User: What is the target, and where on it is the site?

Reply: The target is an Ena/VASP-like protein, from a family that regulates actin assembly. The site covers one face of a helix, along with neighboring strands and loops.

User: Here is the target sequence: MLTHTLFLLLSVSSEQSICQARASVMVYDDASKKWVPIKPGQQGFSRINIYHNTANNTFRVVGVKLQDQQVVINYSIVKGLKYNQATPTFHQWRDARQVYGLNFASKEEATTFSNAMLFALNVLKKWGDGSF

The binder is a nanobody (VHH), which starts as: EVQLVESGGGLVQAGGSLRLSCAASGFLFSDFVMTWYRQAPGKEREWVAAILAGGKTLYADSVKGRFTISRDNSKNTVYLQMNSLKPEDTAVYYCNVITLGSGGQTQEYWGQGTQVTVSS

How should I read the comparisons?

Reply: Every structure and every verdict on binding here comes from computation, with nothing measured. Each round is compared with the working design, meaning the best so far. Numbering is sequential along each chain rather than by an antibody scheme.

User: What happens with the binder edits Asp31→Asn in CDR1, Lys56→Glu in CDR2 and Gly104→Leu in CDR3?

Reply: Together they are predicted to destabilize the complex, so the starting design stays. Beforehand, the backbone of Asp31 hydrogen-bonds to target Asn115, Lys56 rests against target Ile18, and Gly104 shares a backbone-to-backbone hydrogen bond with target Gln85. The variant cannot be placed reliably, so its contacts are unknown, and no single edit can be blamed.

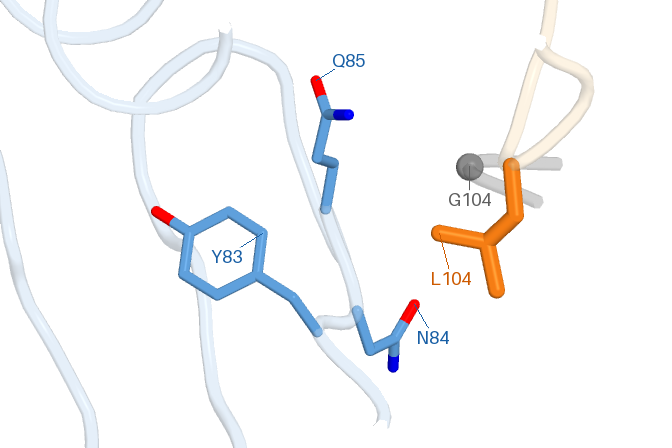
Gly104→Leu is shown near target Tyr83, Asn84 and Gln85, with the old side chain gray, the new one orange and target residues blue. These views use one predicted model apiece and draw its polar contacts as dashes; the discussion ignores those that don't recur across predictions.

User: What about Leu28→Thr in CDR1?

Reply: This edit is predicted to stabilize the complex and enters the working design. Neither leucine nor the smaller, more polar threonine keeps a lasting contact with the target, so the contacts do not explain the gain.

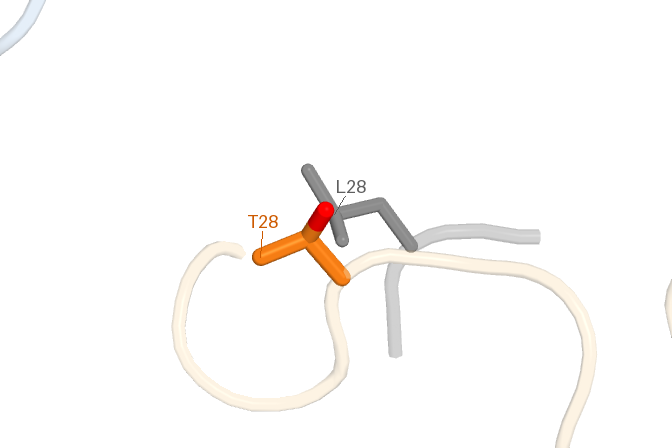
Leu28→Thr is shown with no target residue close enough to draw.

User: How does Glu108→Asn in CDR3 fare?

Reply: It is predicted to stabilize the complex and is kept. Glu108 forms a salt bridge with target Lys125, whereas Asn108 hydrogen-bonds to Asn122 on the target helix. Binder Asp61 also gains a hydrogen bond to target Thr54. A shorter, neutral amide, able both to donate and to accept hydrogen bonds, may suit this spot better than a charge.

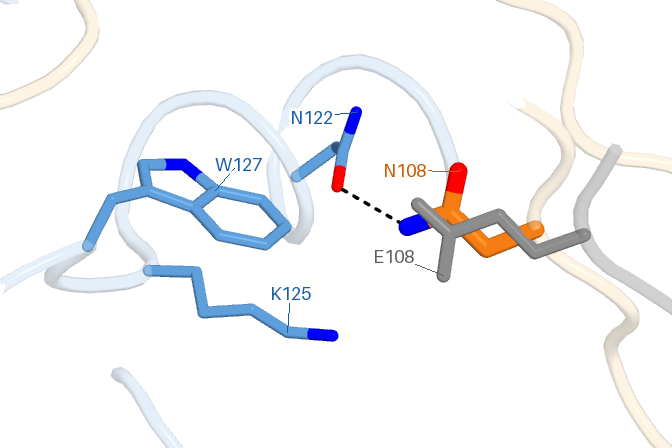
Glu108→Asn is shown with target Asn122, Lys125 and Trp127.

User: And Thr35→Tyr in CDR1?

Reply: That is predicted to destabilize the complex greatly, so Thr35 stays. The threonine lies against target Phe119, while the tyrosine variant has no dependable docking arrangement. A likely reading is that a large aromatic ring has no room so close to the helix.

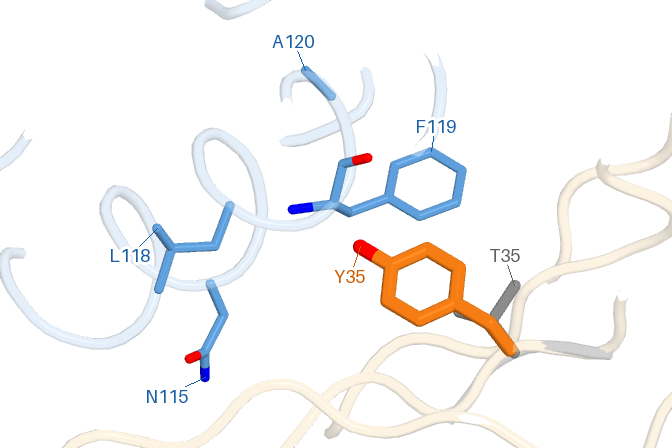
Thr35→Tyr is laid onto the earlier design's pose, beside target Asn115, Leu118, Phe119 and Ala120.

User: What does Gly103→Arg in CDR3 do?

Reply: Predicted stability is about the same, and the working design keeps glycine. Either residue only grazes target Asn84 and Gln85, so the added charge appears to find no partner. The hydrogen bond from binder Asp61 to target Thr54 disappears without evident cost.

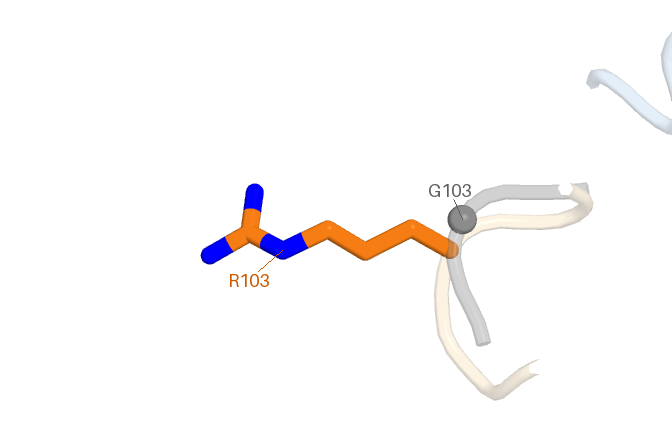
Gly103→Arg is shown with no target residue within drawing range.

User: The next round tries Leu58→Tyr in CDR2. What follows?

Reply: A large destabilization of the complex is predicted, and the edit is dropped. Leu58 nestles against target Ile18 and Phe119, spanning a hydrophobic patch between a strand and the helix. With tyrosine, the binder's placement becomes uncertain. The longer, rigid ring and its polar hydroxyl probably fit that patch poorly.

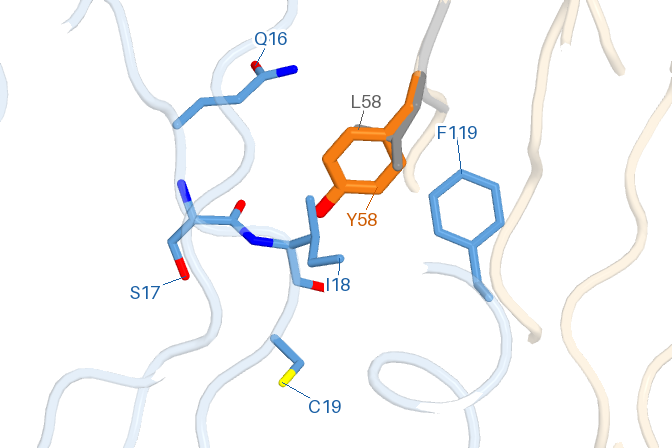
Leu58→Tyr is overlaid on the earlier design's pose, with target Gln16, Ser17, Ile18, Cys19 and Phe119.

User: What if Val33→Gln in CDR1, Tyr59→Ser in CDR2 and Leu100→His in CDR3 come together?

Reply: The combination is predicted to destabilize the complex severely, and none of it is kept. In the working design, Val33 touches target Asn115, Leu100 sits against target Gln85 and Leu118, and Tyr59 has no persistent partner. The variant gives no trustworthy pose to compare. Making two hydrophobic contact residues more polar could matter, but this round cannot separate the edits.

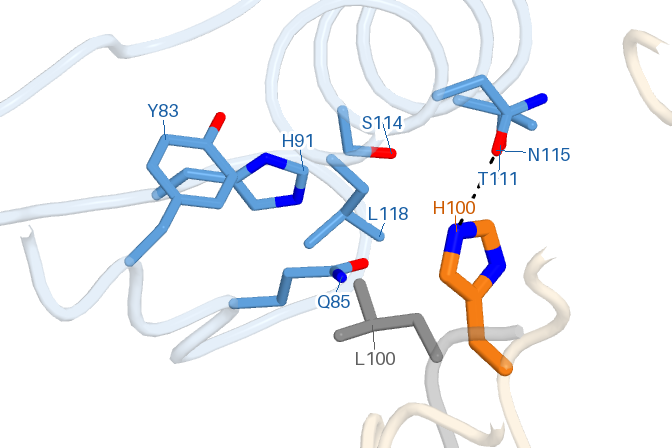
Leu100→His is shown among target residues including Tyr83, Gln85, Ser114 and Leu118.

User: How about Lys56→Thr, Leu100→Ile and Asn108→Asp?

Reply: These are predicted to destabilize the complex greatly too, leaving the working design as it is. Lys56 meets target Ile18, Leu100 meets target Gln85 and Leu118, and Asn108 hydrogen-bonds to target Asn122. The new contacts are too uncertain to describe. Threonine and isoleucine branch close to the backbone, and aspartate gives up the amide's hydrogen-bond donor, so any of the three might contribute.

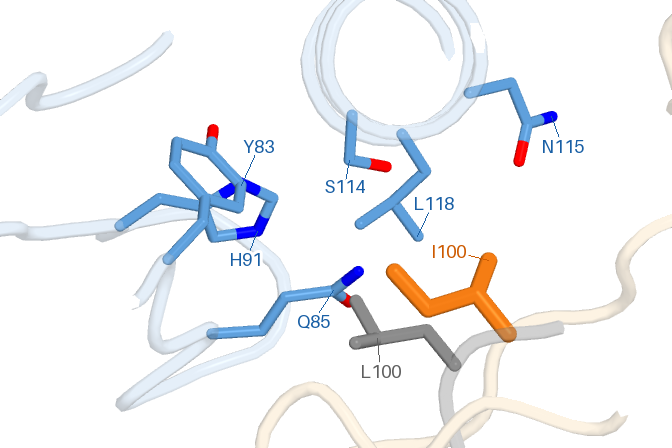
Leu100→Ile is shown with target Tyr83, Gln85, His91, Ser114, Asn115 and Leu118.

User: What comes of Asn96→Thr in CDR3?

Reply: It is predicted to destabilize the complex, so Asn96 remains. Both residues hydrogen-bond to target Asn122, but the surroundings shift. Binder Tyr37 gains packing against that residue and a hydrogen bond to its backbone, and binder Leu52 reaches target Asn115. Meanwhile, binder Asn108 loses its bond to target Asn122, and binder Tyr94 leaves target Phe132. The losses may outweigh the gains.

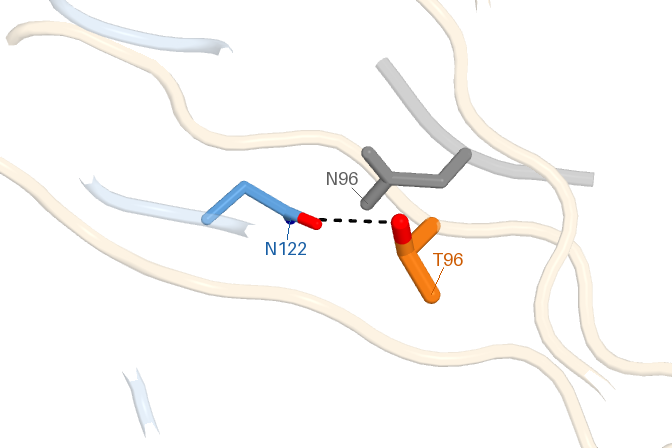
Asn96→Thr is shown beside target Asn122.

User: And Thr99→Trp in CDR3?

Reply: Tryptophan is predicted to stabilize the complex and is carried forward. Thr99 has no regular contact, and Trp99 only brushes target Asn115 and Leu118, so the benefit may be indirect, perhaps through how the loops settle.

Elsewhere, binder Phe32 now meets target Asn115, binder Leu52 meets target Ile18, and binder Tyr37 hydrogen-bonds to the backbone of target Val123. In exchange, the binder loses the Asp31 backbone bond to target Asn115, along with the packing of Lys56 against target Ile18 and of Tyr94 against target Phe132.

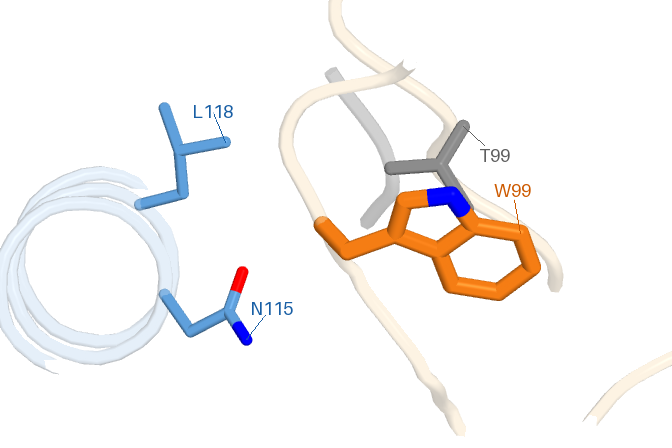
Thr99→Trp is shown with target Asn115 and Leu118.

User: What is the result of Asp31→Gly?

Reply: The complex is predicted to be about as stable as before, and Asp31 is retained. Both residues make only glancing contact with target Asn115, which suggests that the acidic side chain adds little in this working design.

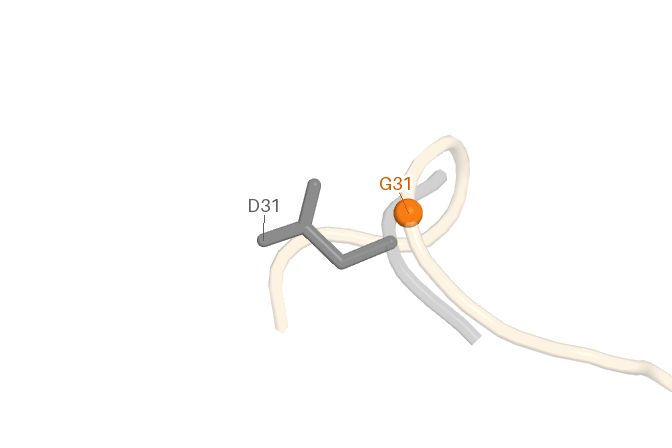
Asp31→Gly is shown with no target residue near enough to include.

User: What about Leu52→Glu in CDR2, with Thr106→Gln and Asn108→Trp in CDR3?

Reply: This set is predicted to destabilize the complex sharply and is discarded. Before the edits, Leu52 leans on target Ile18, Thr106 skims target Leu118, and Asn108 hydrogen-bonds to target Asn122. Afterward, no convincing pose emerges. A charge beside isoleucine and a bulky ring in place of a small amide are both plausible causes, though neither is tested alone.

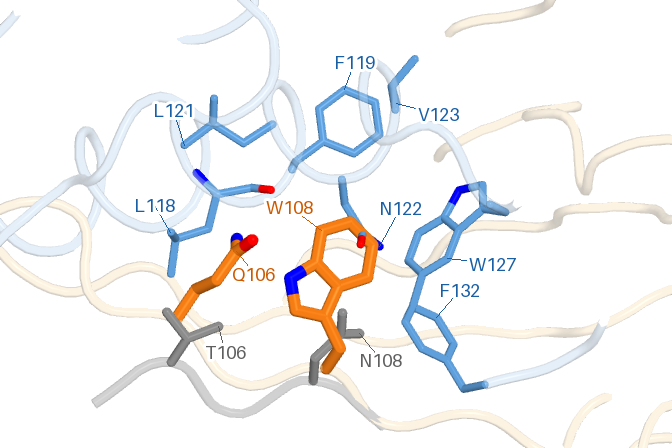
Asn108→Trp and Thr106→Gln are laid onto the earlier design's pose, near target residues including Leu118, Asn122, Trp127 and Phe132.

User: How do Val33→Leu in CDR1 and Ile98→Val and Leu100→Gln in CDR3 fare?

Reply: They are predicted to stabilize the complex, and all three join the working design. Val33 at this stage touches target Phe119, and the longer Leu33 reaches target Asn115 as well. Val98 keeps isoleucine's contact with target Leu118 but gives up target Asn122. Leu100 lies against target Tyr83, Gln85, Ser114 and Leu118, whereas Gln100 retains the Leu118 contact and hydrogen-bonds to target Gln85 and the backbone of target Tyr83.

Farther off, the backbone of binder Asp31 regains its bond to target Asn115, binder Arg45 pairs backbones with target Trp127, and binder Trp47 hydrogen-bonds to target Asn57. Binder Phe32 leaves target Asn115, and binder Tyr37 loses its bonds to target Asn122 and Val123. Glutamine seems suited to this polar edge of the site, but the credit belongs to the group.

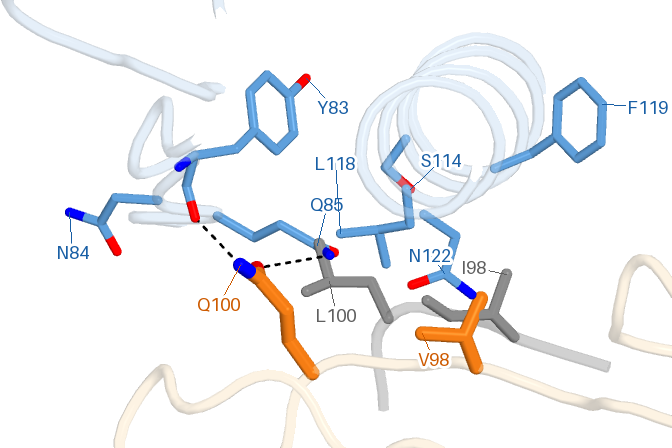
Leu100→Gln and Ile98→Val are shown with target residues including Tyr83, Gln85, Leu118 and Asn122.

User: What happens with Trp99→Ser?

Reply: Serine is predicted to destabilize the complex, so tryptophan stays. Trp99 makes only light contact with target Leu118, and Ser99 holds none consistently. Tryptophan now outperforms two small polar residues here, suggesting that its bulk helps shape CDR3, although the direct contacts explain little.

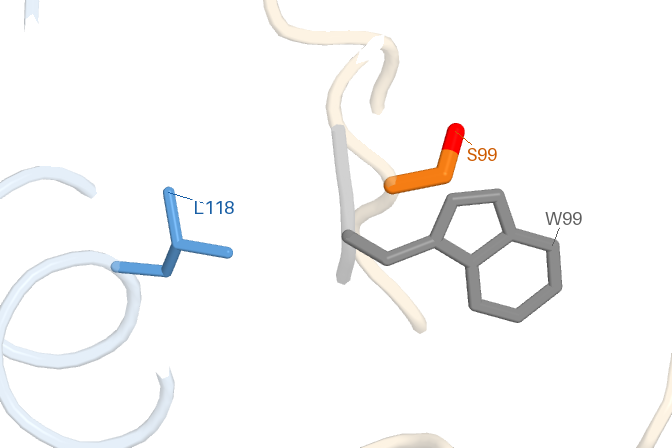
Trp99→Ser is shown near target Leu118.

User: And Lys56→His?

Reply: That edit is predicted to destabilize the complex greatly and is not adopted. In the current working design, Lys56 hydrogen-bonds to the backbone of target Ser17 and lies along target Ile18. His56 loses the bond and scarcely reaches Ile18, and the backbone bond from binder Asp31 to target Asn115 also goes. Lysine's long, flexible chain probably offers a reach that the ring lacks.

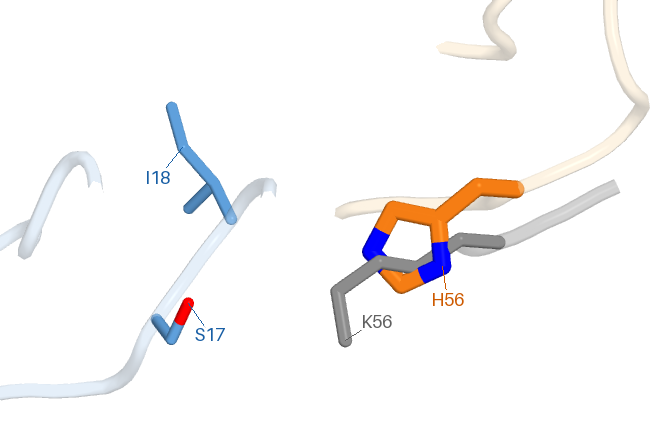
Lys56→His is shown with target Ser17 and Ile18.

User: What does Tyr59→His do?

Reply: It leaves predicted stability essentially unchanged, and Tyr59 stays. Tyrosine only grazes target Thr54 and histidine has no sustained contact, which fits a position at the margin of the interface.

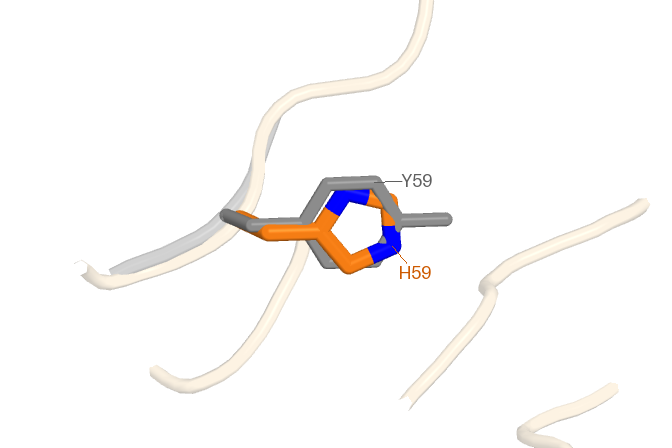
Tyr59→His is shown with no target residue close enough to appear.

User: Which design is best overall?

Reply: It is the working design carrying Leu28→Thr, Val33→Leu, Ile98→Val, Thr99→Trp, Leu100→Gln and Glu108→Asn. It is predicted to form a far more stable complex than the starting design, and its interface is modelled with confidence.

Its sequence is: EVQLVESGGGLVQAGGSLRLSCAASGFTFSDFLMTWYRQAPGKEREWVAAILAGGKTLYADSVKGRFTISRDNSKNTVYLQMNSLKPEDTAVYYCNVVWQGSGGQTQNYWGQGTQVTVSS

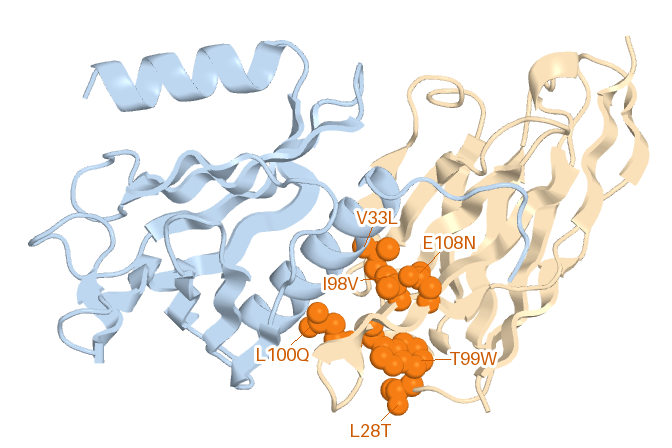
The whole final complex is shown with the target pale blue, the binder pale orange and the side chains that differ from the start as orange spheres.

User: So what does this target want from a binder?

Reply: The predictions favor close, mostly hydrophobic packing around the target helix. Binder Leu33, Thr35, Trp47, Ala50 and Leu58 surround target Phe119, while binder Val98 and Gln100 cover target Leu118. The framework contributes too, with binder Arg45 and Trp110 against target Trp127 and Phe132.

Around that core, they favor polar groups with suitable reach. These are asparagines at binder positions 96 and 108 for target Asn122, lysine at 56 for target Ser17 and Ile18, and glutamine at 100 for target Tyr83 and Gln85, though that glutamine is supported only as part of a combined edit. Tryptophan at binder position 99 and threonine at 28 are also preferred, despite little or no direct contact.

They argue against tyrosine at binder positions 35 or 58, histidine at 56, threonine at 96 and small polar residues at 99. The single edits at the binder's peripheral positions 31, 59 and 103 make little predicted difference.